Substitutions in a minibinder against human serine hydrolase-like protein

A helical phenylalanine, lying near a largely hydrophobic strand, marked the site on human serine hydrolase-like protein where a 66-residue minibinder was modelled.

Target sequence: MAENAAPGLISELKLAVPWGHIAAKAWGSLQGPPVLCLHGWLDNASSFDRLIPLLPQDFYYVAMDFGGHGLSSHYSPGVPYYLQTFVSEIRRVVAALKWNRFSILGHSFGGVVGGMFFCTFPEMVDKLILLDTPLFLLESDEMENLLTYKRRAIEHVLQVEASQEPSHVFSLKQLLQRQRTALTSSAGSCVRIPSGSCRPMSC

Starting binder: MEEFLERIKRFFEKLAARFKKYGAQYVVLMAKDYEGEYRYILIEVDEDGEVTVRLLTEEEFLEELQ

All structures were predictions, and each reported effect came from a computed assessment of the interface, with nothing measured.

Initially, the target's Phe118 touched both the binder's first helix and its first strand, which paired with the target backbone from Leu128 to Thr133. Each trial was made on the best design so far, called the template.

Trial 1 made Q25R and Y26F at the entrance to the first strand, and predicted binding stayed about the same. Arg25 kept the glutamine's contact with target Phe118 but brought positive charge near target Arg101. Phe26 preserved the backbone pairing while losing contact with target Lys127. Neither was kept.

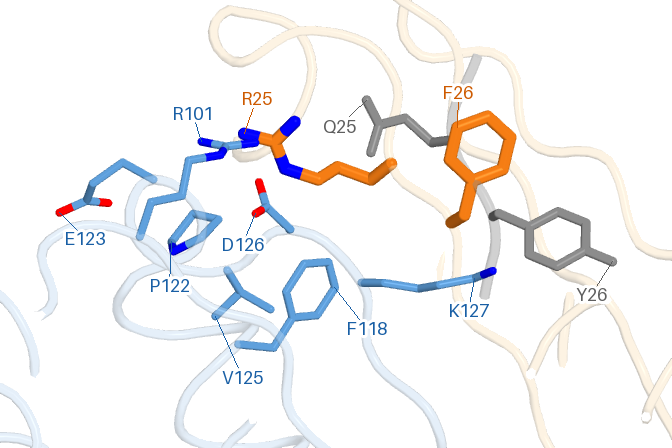
Q25R and Y26F, with old side chains gray, new ones orange and target residues blue, including Arg101, Phe118 and Lys127. The close-ups each come from a single predicted structure, whose polar contacts are dashed; the description keeps to bonds found in a majority of the models.

Trial 2 combined R7V in the first helix with Y38R in the second strand, and the design was predicted to bind better. Val7 gave up salt bridges to target Glu139 and Glu142, while Arg38 replaced a hydrogen bond to target Asp132 with a salt bridge. The binder also shifted, bringing its Tyr26 against target Phe118. This became the template.

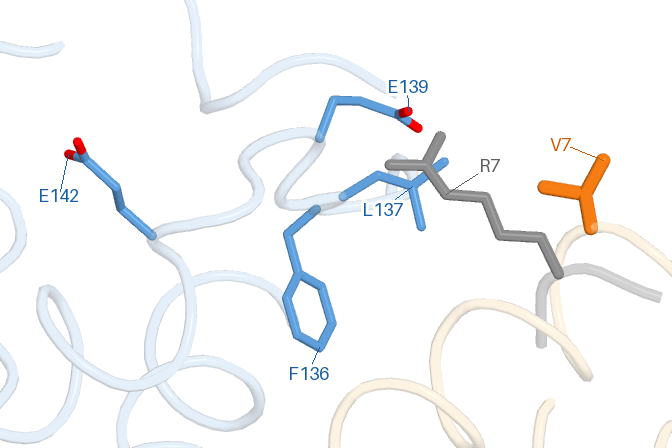
R7V beside target Phe136, Leu137, Glu139 and Glu142.

In trial 3, the reversion V7R gave slightly better predicted binding and was kept. Valine had only grazed target Leu137, and arginine found no steady partner, so the contacts did not explain the gain. The template now differed from the start by Y38R alone, pointing to that substitution as the source of the earlier improvement.

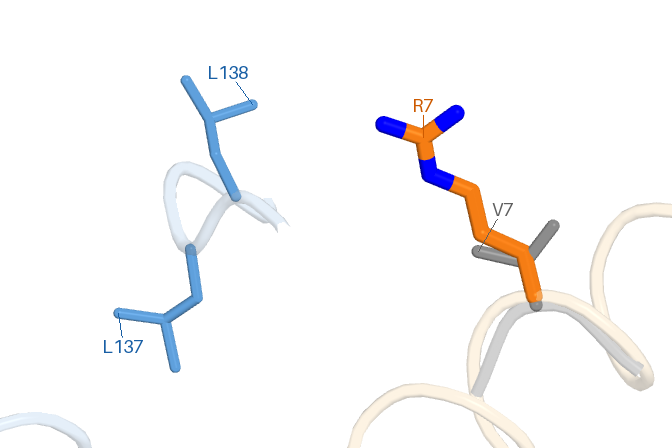
V7R beside target Leu137 and Leu138.

Trial 4, Q25L in the loop before the first strand, left predicted binding essentially unchanged. A backbone hydrogen bond to target Arg101 disappeared, and leucine merely brushed that residue and target Asp126, charged neighbours with little to offer a hydrophobic side chain. The template kept Gln25.

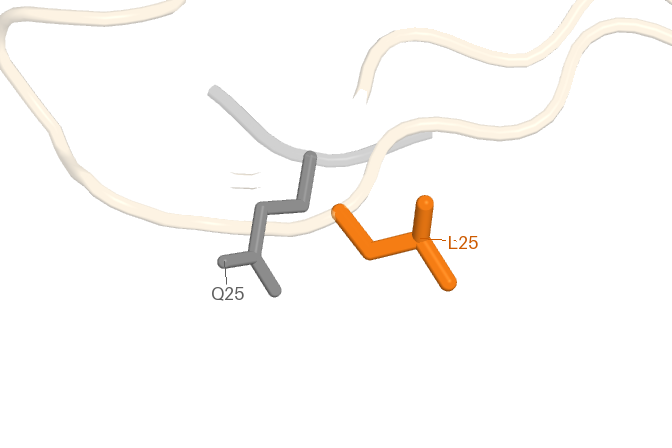
Q25L, with no target residue close enough to be drawn.

With F4L, early in the first helix, trial 5 was predicted to bind about as well as the template, which stayed. Phenylalanine had rested against target Leu135, whereas the smaller leucine scarcely reached it, suggesting that this contact mattered little.

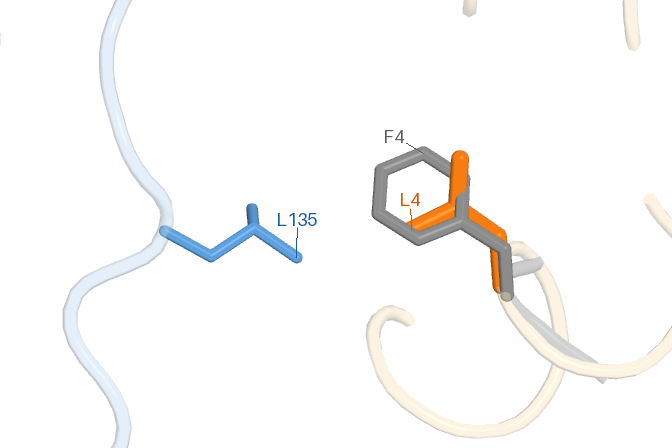
F4L beside target Leu135.

Trial 6 paired R18Y in the first helix with R38Y, and the design was predicted to bind far worse. Arg18 had formed a salt bridge with target Glu144 and hydrogen bonds to target Thr148 and the backbone of Cys119 and Thr120. Of these, tyrosine kept only the Thr120 bond. Binder position 38 lost its salt bridge to target Asp132, and the pose shifted. Either loss could have contributed, and both substitutions were discarded.

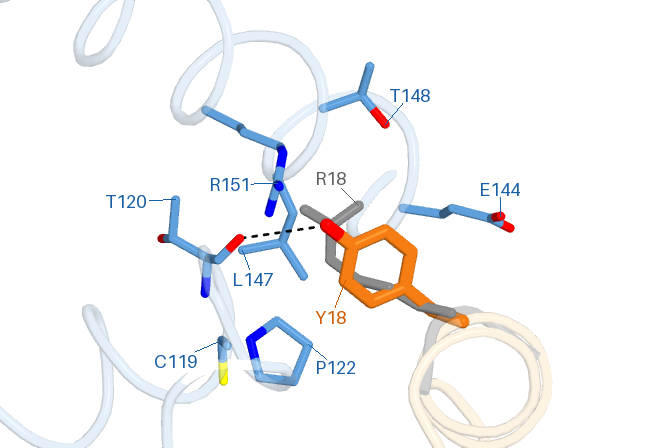
R18Y among target Cys119, Thr120, Pro122, Glu144 and Thr148.

Trial 7 introduced R18W and, in the second helix, L65I, with no clear change in predicted binding. Tryptophan lost the salt bridge but lay against target Glu144, Leu147, Thr148 and Arg151, so its broad ring may have compensated. Ile65 touched target Ile129 as leucine had. The template was retained.

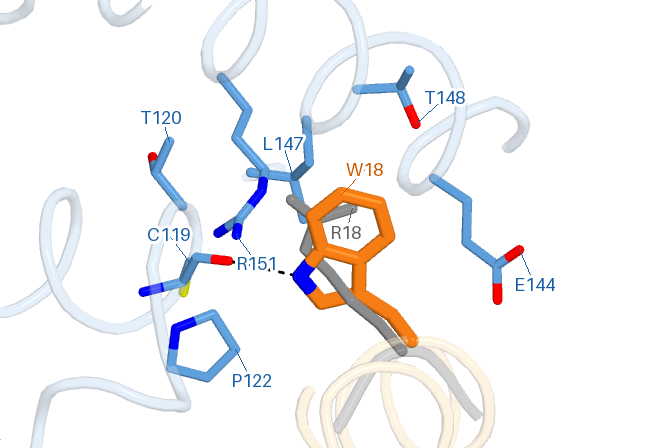
R18W among target Glu144, Leu147, Thr148 and Arg151.

Trial 8 brought together Q25R, D33E in the first strand and R38Y, and was predicted to bind slightly better. Arg25 lost the backbone hydrogen bond to target Arg101. Asp33 had held its negative charge near target Asp132, whereas Glu33 made a backbone hydrogen bond to it, and Tyr38 also hydrogen-bonded there in place of the salt bridge. Reduced repulsion may have helped, although no substitution was isolated. All three entered the template.

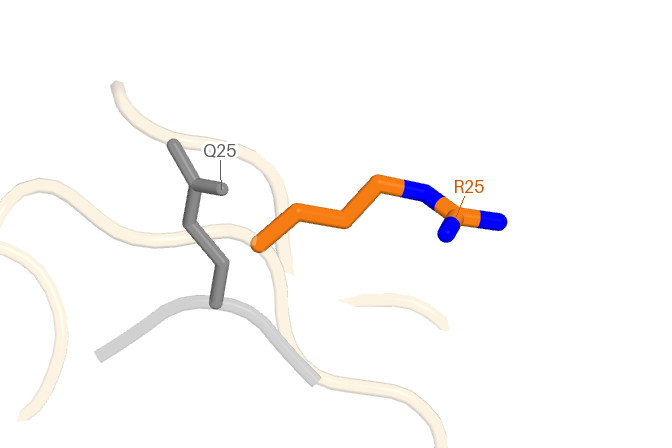
Q25R, with no target residue near enough to appear.

In trial 9, R18Y, Y26P and Y38R together made little difference to predicted binding and were not adopted. Tyr18 again traded polar bonds for contact with target Pro122. Pro26 still met target Phe118 but lost the tyrosine's reach to Pro122. Arg38 restored the salt bridge to target Asp132, possibly offsetting these losses.

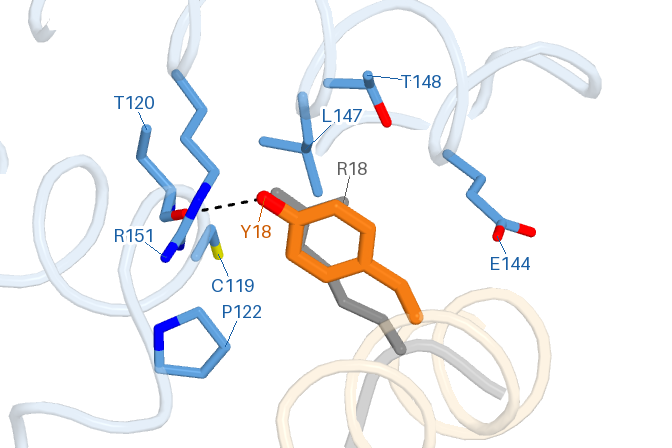
R18Y beside target Thr120, Pro122, Glu144 and Leu147.

Trial 10 made R7K, R18Y and the first-strand substitution K32R, and predicted binding held level. Lys7 exchanged a salt bridge with target Glu139 for contact with Leu137, while Arg32 preserved a hydrogen bond to the backbone of target Thr133. Tyr18 could not form the salt bridge to target Glu144, but binder Lys21 did. Tyrosines at both 18 and 38 thus appeared tolerable here, unlike in trial 6. The template stood.

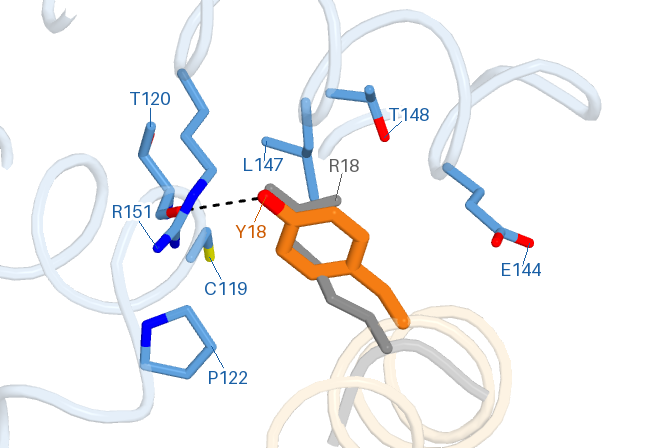
R18Y with target Thr120, Pro122, Glu144 and Arg151.

Trial 11 joined A31K and K32I in the first strand with Q66F at the C-terminus, and the design was predicted to bind worse. Lys31 maintained the strand pairing, and Phe66 settled against target Leu55, Pro56, Phe59, Tyr61 and Ile129, a patch glutamine had hardly reached. However, Ile32 lost the hydrogen bond to target Thr133, and binder Tyr38 left target Asp132. These polar losses may have outweighed the added hydrophobic contact, and the set was dropped.

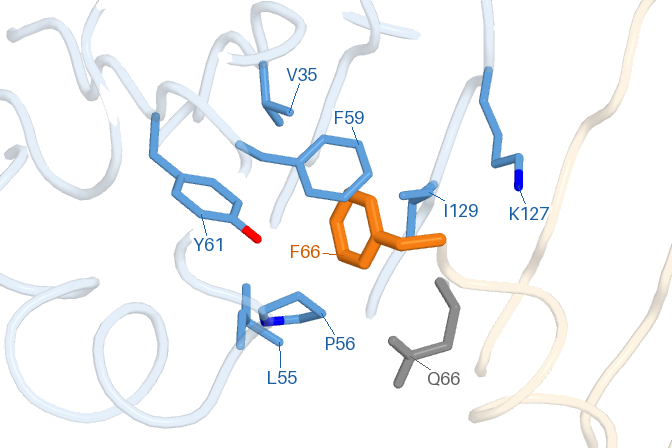
Q66F beside target Leu55, Pro56, Phe59, Tyr61 and Ile129.

For trial 12, Y26W and Q66Y, predicted binding was far worse, and neither was kept. Trp26 retained the contacts with target Phe118 and Pro122 and added Glu123, while Tyr66 leaned on target Pro56. Binder Phe11 and Arg18 lost contact with target Leu137 and Leu147, respectively. The larger rings may have disturbed the seating of the first helix, but the contacts did not readily explain so large a drop.

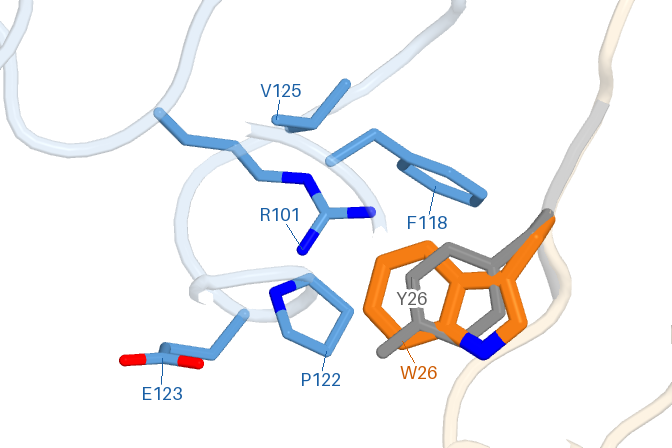
Y26W beside target Phe118, Pro122 and Glu123.

Trial 13, F4W, was predicted to bind much like the template and was not carried forward. Tryptophan reached target Phe136, where phenylalanine had lacked a steady partner in this template. Meanwhile, binder Arg18 lost its hydrogen bonds to the target backbone, perhaps cancelling any benefit.

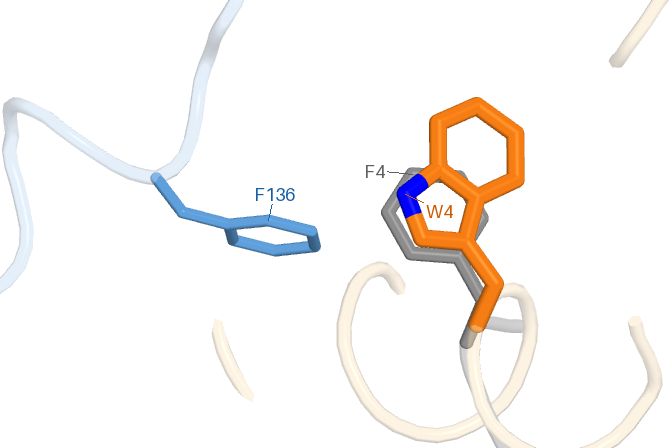
F4W beside target Phe136.

Trial 14 combined F19M in the first helix with Q66I, and predicted binding worsened. Phe19 had spanned target Phe118 and Pro122, but flexible methionine touched only Phe118. Ile66 made firmer contact with target Pro56 and Phe59, while binder Phe11 and Leu15 lost hydrophobic contacts. A loosened helix was a plausible cause, though either substitution could have been responsible. The template stayed.

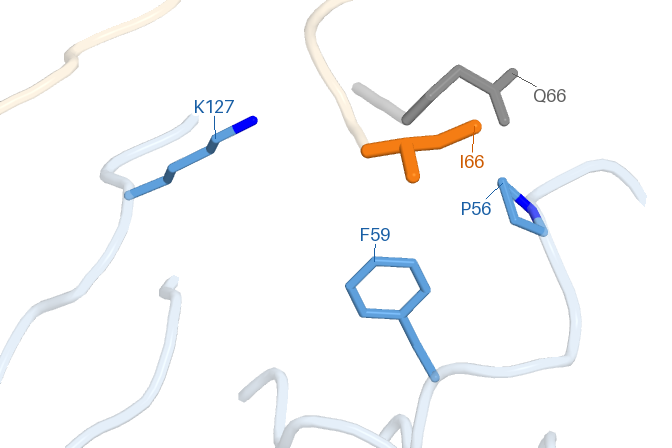
Q66I beside target Pro56, Phe59 and Lys127.

The best design came from trial 8. It differed from the start only by Q25R and D33E, yet was predicted to bind far better, with a confidently modelled interface.

Final binder: MEEFLERIKRFFEKLAARFKKYGARYVVLMAKEYEGEYRYILIEVDEDGEVTVRLLTEEEFLEELQ

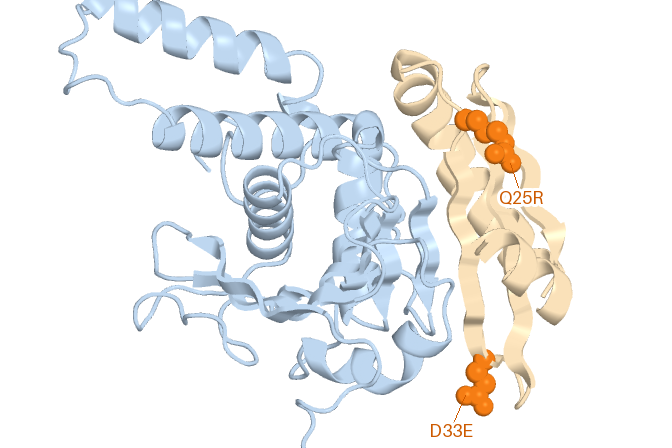
The final complex, with the target pale blue, the binder pale orange and the side chains changed from the start as orange spheres.

Overall, the predictions favored a binder strand paired with target Leu128, Leu130 and Asp132 through the backbones of Val27, Leu29 and Ala31, one residue along from the starting register. Beside it, hydrophobic Phe11 and Leu15 covered target Cys119 and Met143, and aromatic Phe19 and Tyr26 met target Phe118 and Pro122. Binder Arg18 supplied a polar network, although aromatic replacements were tolerated in some combinations.

Near target Asp132, the predictions favored either arginine at binder position 38, or tyrosine there in a design also carrying Glu33 and Arg25. Binder positions 4 and 7 were permissive. The changes to avoid were the combinations that placed a large hydrophobic or aromatic residue at position 66 while enlarging Tyr26, removing the ring of Phe19, or replacing Ala31 and Lys32.